Client: The target is a trigger factor C-terminal domain-containing protein, with this sequence: MPVSSDKYYKPEEALQDLQVQETILNVAIDVQVLLRILVDKEIITRDEVAEYREEVRNSPKYKVVADDIQRQKTGFQAAKDNPQEYLKAILKAKMDGKIN

The starting design is an 88-residue minibinder: SVSPRMMELINPAIDSIGQAVILAMYIRDNKEKKSPEDLKIAREVVRALIRLTEKHKRWVYGADPNLTTEKSTLQAQIDILKEVLKEV

Co-folded model of the target and the binder:
């Protein structure tokens, strides 16, 4: 007997669950196939996708959020690269009442 | 309940469908720049995407009826794809 698990005692239920998992995996694969058809047949070009993505990213709704995320990433990357300078900056900001 | 493996399959499929929805909307919004043959193929791709998204929604519901965010996202994706199909 293999290591204990409900699936080894109920093989029909285990097979059904694996078939569901396979079906869901195939959905993801088939979506990627359909996307590839659009690009490979040049119904939409890679340049058009990149251009549209930038247009959406720069819209007022998303630009504010995207810029804030990028600002924070840049700050924490600098903190990772120079922890002592980051710690000094944080302590100064606390003393100035700008943060908790 | 939903296993970790099942969630690792459900969410990437939703993300892939989201990418496809964005591209379908782009094609709709730029249909005057596409040939009739390109639009014919795009309609067939959108139909296939609708079928796949509806299939995924059914399996997500069967896996766990409490995955309400995922179901709502999939329903919104279906609704958008159907509107695109009407206009392409």

What site does it cover?

Consultant: A mostly helical, largely hydrophobic surface running from target V20 to Y52, with I43 and I44 in a loop. Two binder helices lie against it, and K34, in the binder loop between them, forms a salt bridge with target E48. All structures and binding outcomes here are computed, not measured.

Client: Which direction does the affinity move with the binder mutation W59I?

Consultant: Upward, by prediction, so this mutant becomes the working design. In helix 2, tryptophan rests against target V20, T23 and I24. Isoleucine keeps T23 and I24, while binder I10 loses its contact with target I24. The smaller side chain may fit more comfortably, but the contacts alone don't explain the gain.

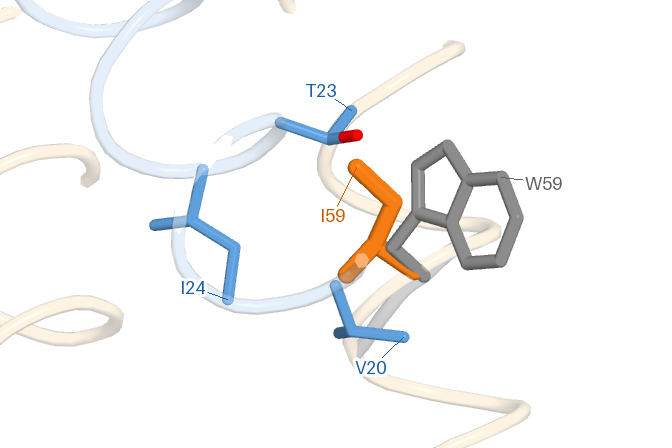
W59I beside target V20, T23 and I24, with the old binder laid onto the new pose, the old side chain gray, the new one orange and target residues blue. Here and below, any dashes link polar atoms that lie close in one sampled model; the description keeps to bonds found in a majority of the models.

Client: Is binding preserved in the S16P mutant?

Consultant: No, predicted binding is reduced, and S16 stays. This helix 1 serine sits against target V31 and hydrogen-bonds to Q32. With proline, no reliable pose emerges. Proline lacks a backbone amide hydrogen, so it probably disturbs the helix.

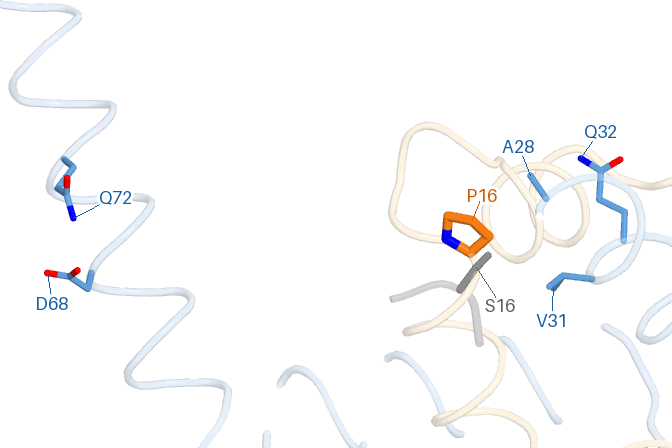
S16P with target A28, V31 and Q32.

Client: Do Q19E and A63V together leave the affinity intact?

Consultant: Predicted affinity actually increases, and both join the working design. In helix 1, Q19 grazes target Q32, whereas E19 grazes L35. In helix 2, A63 has no steady partner, while V63 just reaches target V20. These faint contacts explain little, and neither mutation can be credited alone.

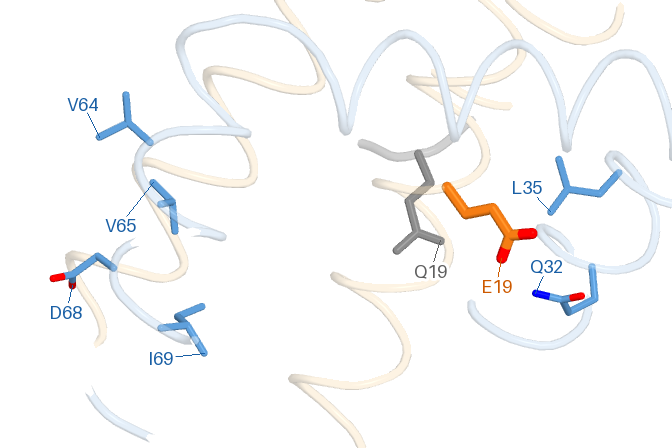
Q19E with target residues including Q32 and L35.

Client: Which way does affinity go with I27W and L49V?

Consultant: Sharply downward in the prediction, so neither is kept. In helix 1, I27 lies against target L38 and I44, but tryptophan retains only L38. In helix 2, L49 meets target V31 and L34, while valine only brushes L34. Binder A20 also loses target L35, and binder E19 gains a hydrogen bond to target Q32. Either mutation, or both, could be responsible.

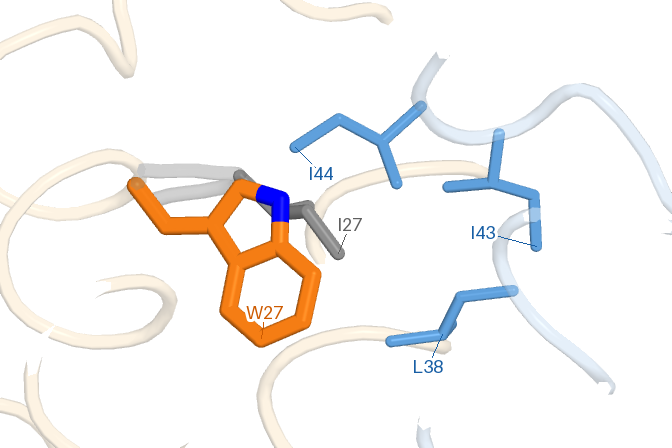
I27W with target L38, I43 and I44.

Client: Is binding preserved with L9M and L52F?

Consultant: No, it's predicted to fall a long way, and both leucines stay. In helix 1, M9 adds target L25 to leucine's Q21 and I24. In helix 2, F52 adds target L34 to D30 and V31. However, binder S16 loses target V31 and binder H56 loses target V27, so the new side chains may push their neighbors out of place.

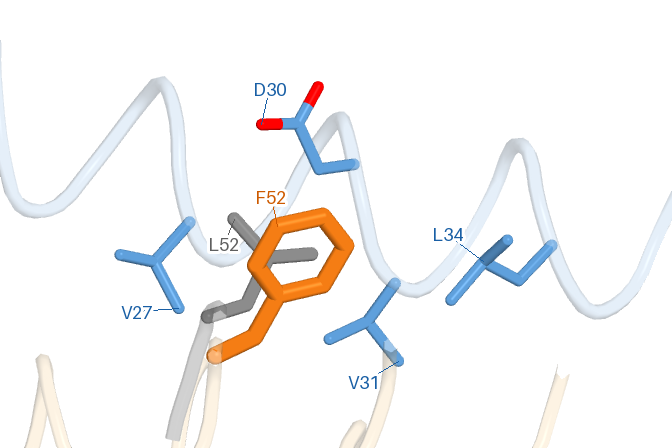
L52F with target V27, D30, V31 and L34.

Client: Does I27R leave the affinity intact?

Consultant: No, computed affinity drops steeply, and I27 stays. Isoleucine covers target L38 and I44, whereas the arginine mutant cannot be placed with confidence. A long, charged side chain likely suits that hydrophobic patch poorly.

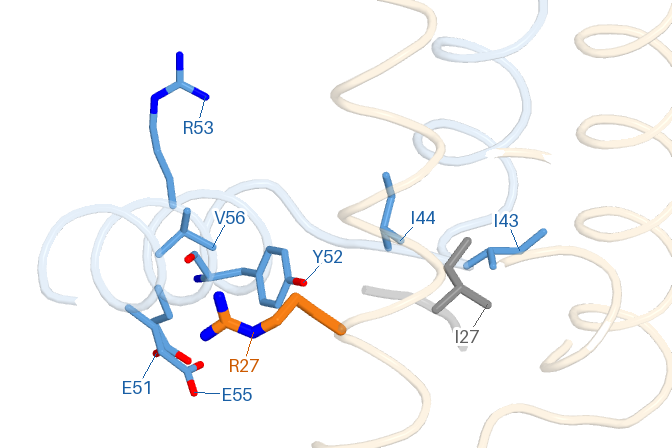
I27R laid onto the earlier design's pose, near target I43, I44 and Y52.

Client: Where does A13R take the affinity?

Consultant: Far downward, by prediction, so it is set aside. A13, in helix 1, lightly touches target I24 and A28, and arginine yields no dependable pose. Light contact need not mean spare room: a large, charged residue probably cannot fit here.

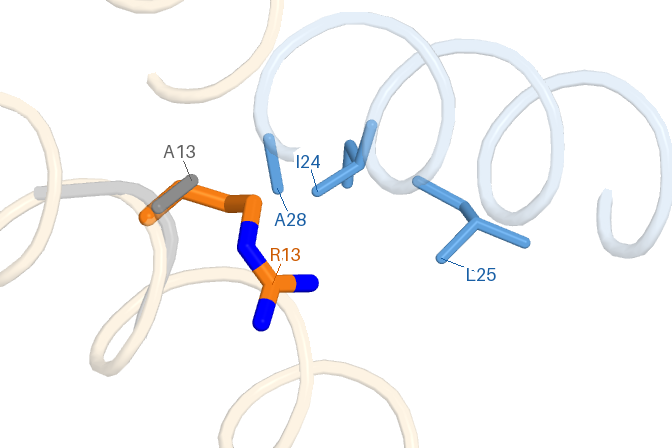
A13R laid onto the earlier design's pose, beside target I24, L25 and A28.

Client: Is binding preserved in the L49A mutant?

Consultant: Yes, predicted binding is essentially preserved, though the working design keeps leucine. Alanine gives up target V31 and only skims L34, and binder A20 loses target L35. Meanwhile binder A13, E19 and L23 pick up target A28, Q32 and L38 respectively, which may compensate. This tolerance casts suspicion on I27W in the earlier pair, without proving it.

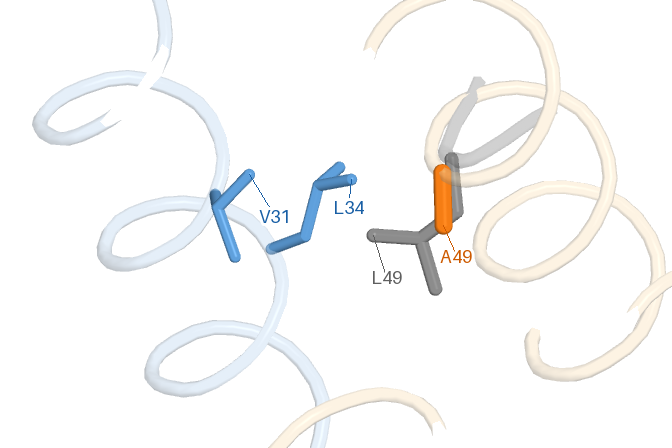
L49A with target V31 and L34.

Client: Does S16Y leave the affinity intact?

Consultant: Yes, modelled affinity is intact, and with no gain, serine remains. Tyrosine loses the hydrogen bond to target Q32 but lies across A28, V31 and Q32. Broader packing may replace that bond, which suggests proline's trouble lies in the backbone.

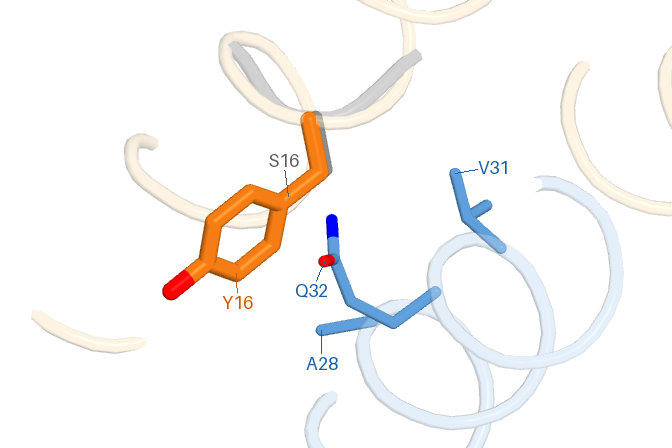
S16Y with target A28, V31 and Q32.

Client: Which direction does affinity move with D38T?

Consultant: Downward, by a large predicted margin, so D38 stays. This helix 2 aspartate leans on target I43, and the threonine mutant has no trustworthy pose. That contact hardly explains so large a loss. Aspartate may stabilize the start of its helix or the adjoining binder loop.

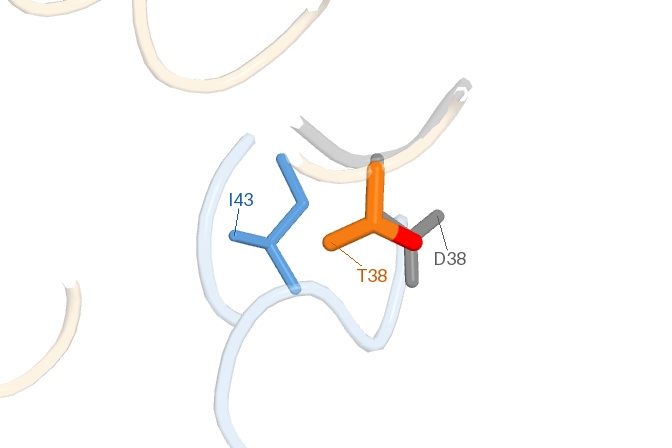
D38T with target I43.

Client: Is binding preserved with L9W and K34L?

Consultant: No, it's expected to be much weaker, and neither is carried forward. W9 keeps target Q21 and I24, adding L25 and a hydrogen bond to Q21. Binder L34 touches target I43 but lacks lysine's hydrogen bond to that residue's backbone and its salt bridge with target E48. Losing those polar links is a plausible cause, though tryptophan's bulk could also matter.

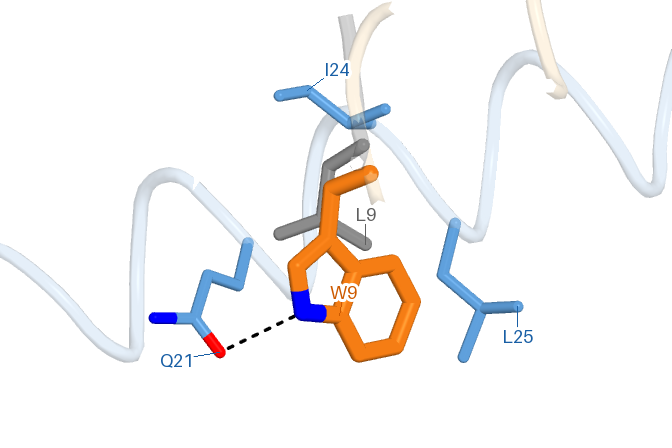
L9W with target Q21, I24 and L25.

Client: Do D38V and A48F leave the affinity intact?

Consultant: No, predicted affinity falls heavily, so both are dropped. In helix 2, D38 contacts target I43 and A48 contacts target L34, while the mutant's placement is uncertain. The loss resembles that with D38T, but crowding by phenylalanine cannot be excluded.

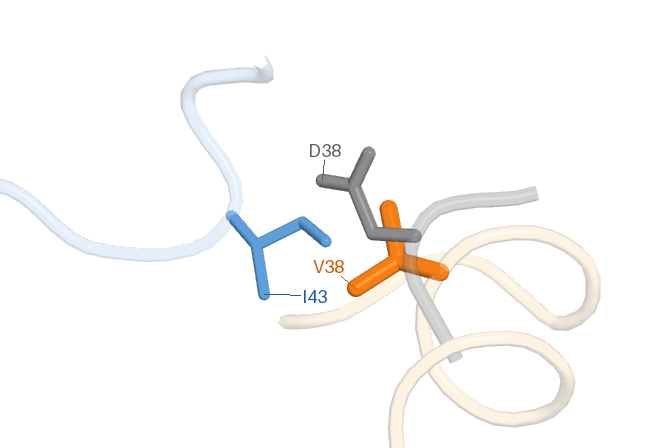
D38V with target I43.

Client: Which way does it go with D38W?

Consultant: Far downward in the calculation, and aspartate is retained. No convincing pose shows what replaces its contact with target I43. Since small threonine and large tryptophan both fare badly, aspartate's charge or hydrogen-bonding geometry probably matters more than size.

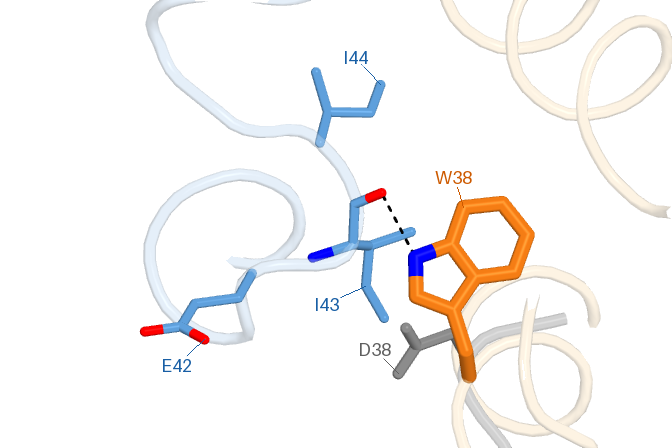
D38W with target E42, I43 and I44.

Client: Is binding preserved in the I22T mutant?

Consultant: Yes, it's predicted to be about the same, and I22 stays. Either side chain reaches target Y52 from helix 1, although binder Y26 loses a hydrogen bond to target E48 in the mutant. Threonine is branched like isoleucine, which may be enough to maintain the packing.

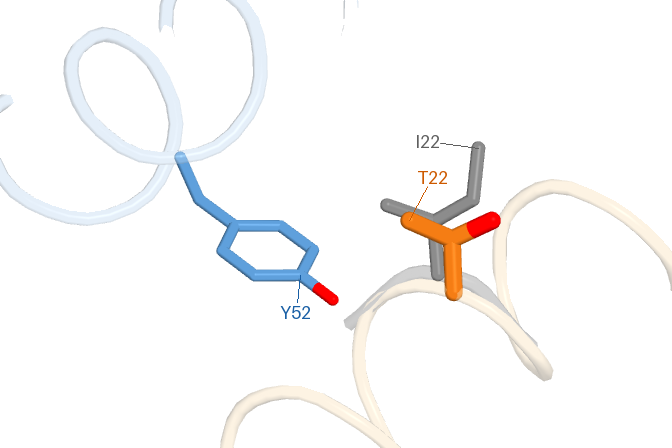
I22T with target Y52.

Client: Does E19F leave the affinity intact?

Consultant: Yes, computed affinity holds, and the working design keeps glutamate. Phenylalanine settles onto target L35, which glutamate only grazes. However, binder Y26 loses its hydrogen bond to target E48, and binder L49 loses target V31. The gain and losses may cancel.

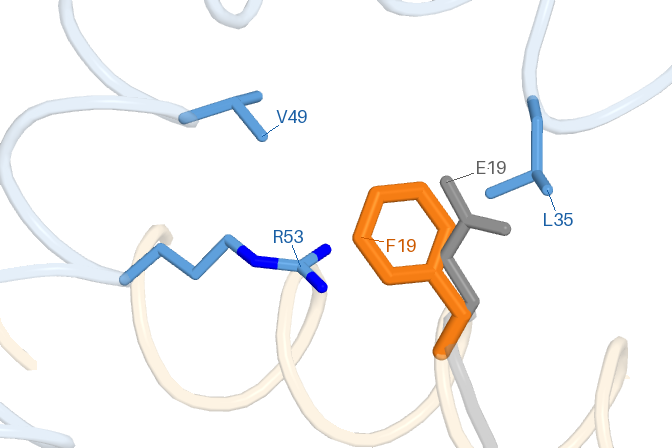
E19F with target L35, V49 and R53.

Client: Where does affinity move with R5S and I41V?

Consultant: Nowhere; it's predicted to stay put, and neither is adopted. Position 5, in helix 1, scarcely reaches target Q21 with either residue. In helix 2, valine keeps isoleucine's contacts with target K41 and I43, so the shorter side chains appear sufficient.

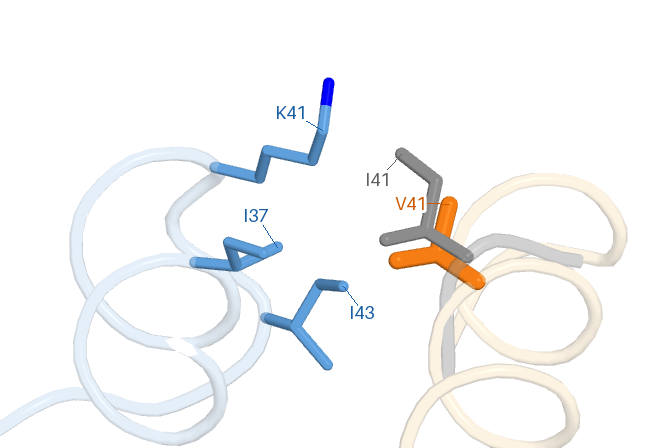
I41V with target I37, K41 and I43.

Client: Is binding preserved with I17A and V45E?

Consultant: No, predicted binding is greatly reduced, and the working design is unchanged. I17 in helix 1 brushes target V31, and V45 in helix 2 rests on target L38. The mutant gives no reliable pose. Burying a charge against leucine is probably costly, but removing isoleucine could also weaken the binder's fold.

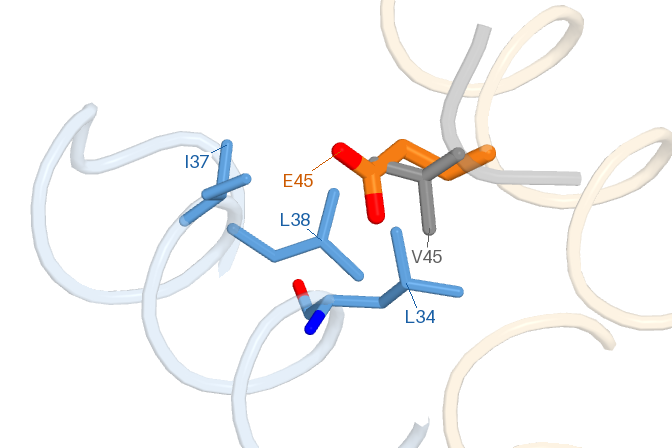
V45E with target L34, I37 and L38.

Client: Does L9D leave the affinity intact?

Consultant: No, modelled affinity drops, so L9 stays. Leucine spans target Q21 and I24, whereas aspartate reaches only I24. A short, charged side chain presumably covers this surface less well.

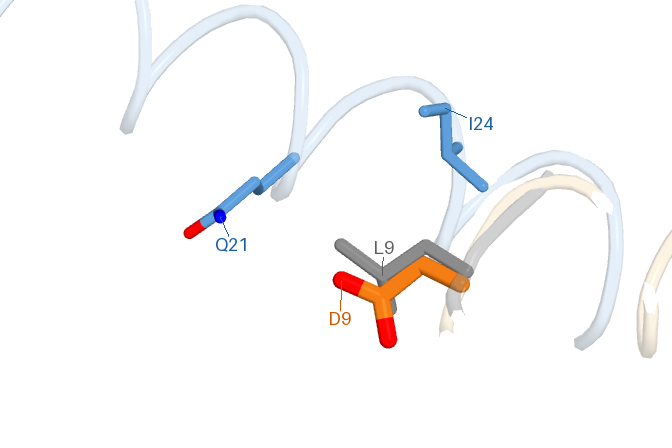
L9D with target Q21 and I24.

Client: Which direction does affinity move with L23A?

Consultant: Strongly upward, by prediction, and it enters the working design. In helix 1, leucine contacts target L35, I44 and V49, while alanine keeps only V49. Binder K34 also loses its salt bridge with target E48. But binder E19 gains a hydrogen bond to target Q32 and a salt bridge with target R46, and binder M25 meets target Y52. Leucine may act as a wedge whose removal lets the helix settle closer.

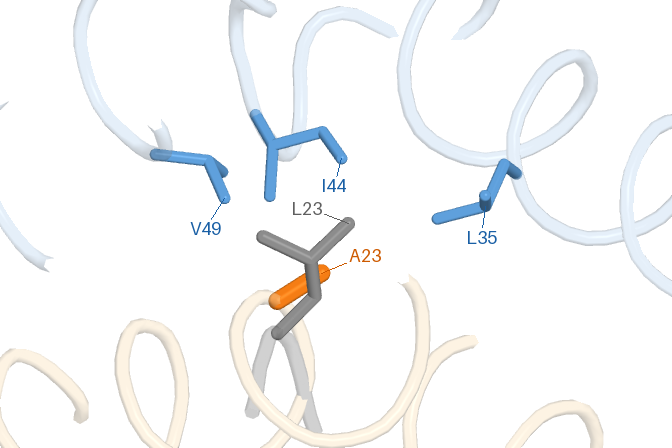
L23A with target L35, I44 and V49.

Client: Which design ranks best overall?

Consultant: The one carrying Q19E, L23A, W59I and A63V. It has a confidently modelled interface and is predicted to bind far better than the starting design. Its sequence is: SVSPRMMELINPAIDSIGEAVIAAMYIRDNKEKKSPEDLKIAREVVRALIRLTEKHKRIVYGVDPNLTTEKSTLQAQIDILKEVLKEV

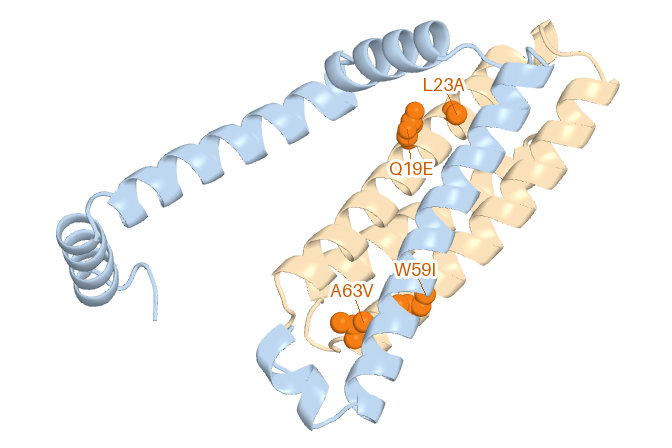
The whole final complex, with the target pale blue, the binder pale orange and side chains that differ from the start as orange spheres.

Client: So what does this target want from a binder?

Consultant: The predictions favor a hydrophobic face of moderately sized side chains, supported by polar links. Binder M6, L9 and I59 cover the target from V20 to I24, with isoleucine preferred to tryptophan at 59. Binder V45, A48 and L52 cover the stretch from target D30 to L38, and binder I27 fits against target L38, I43 and I44. Binder Y26 lies across target I44, E48, V49 and Y52, though no mutant tests it.

Alanine is favored over leucine at binder position 23 and over arginine at 13. Among the binder's polar residues, the case for keeping D38 is strongest. K34 and E19 also make polar links to the target, but the evidence for their benefit is indirect. Binder positions 5, 16, 19, 22, 41 and 49 each tolerate some change, at least with leucine at 23.

The predictions argue against proline at binder position 16, aspartate at 9, arginine at 13 or 27, and replacing D38. Glutamate at 45 and aromatics at 9, 27, 48 or 52 are suspect, although they appear only in paired mutations. Overall, the predictions favor side chains that leave room for their neighbors to reach the target, even when they touch less of it themselves.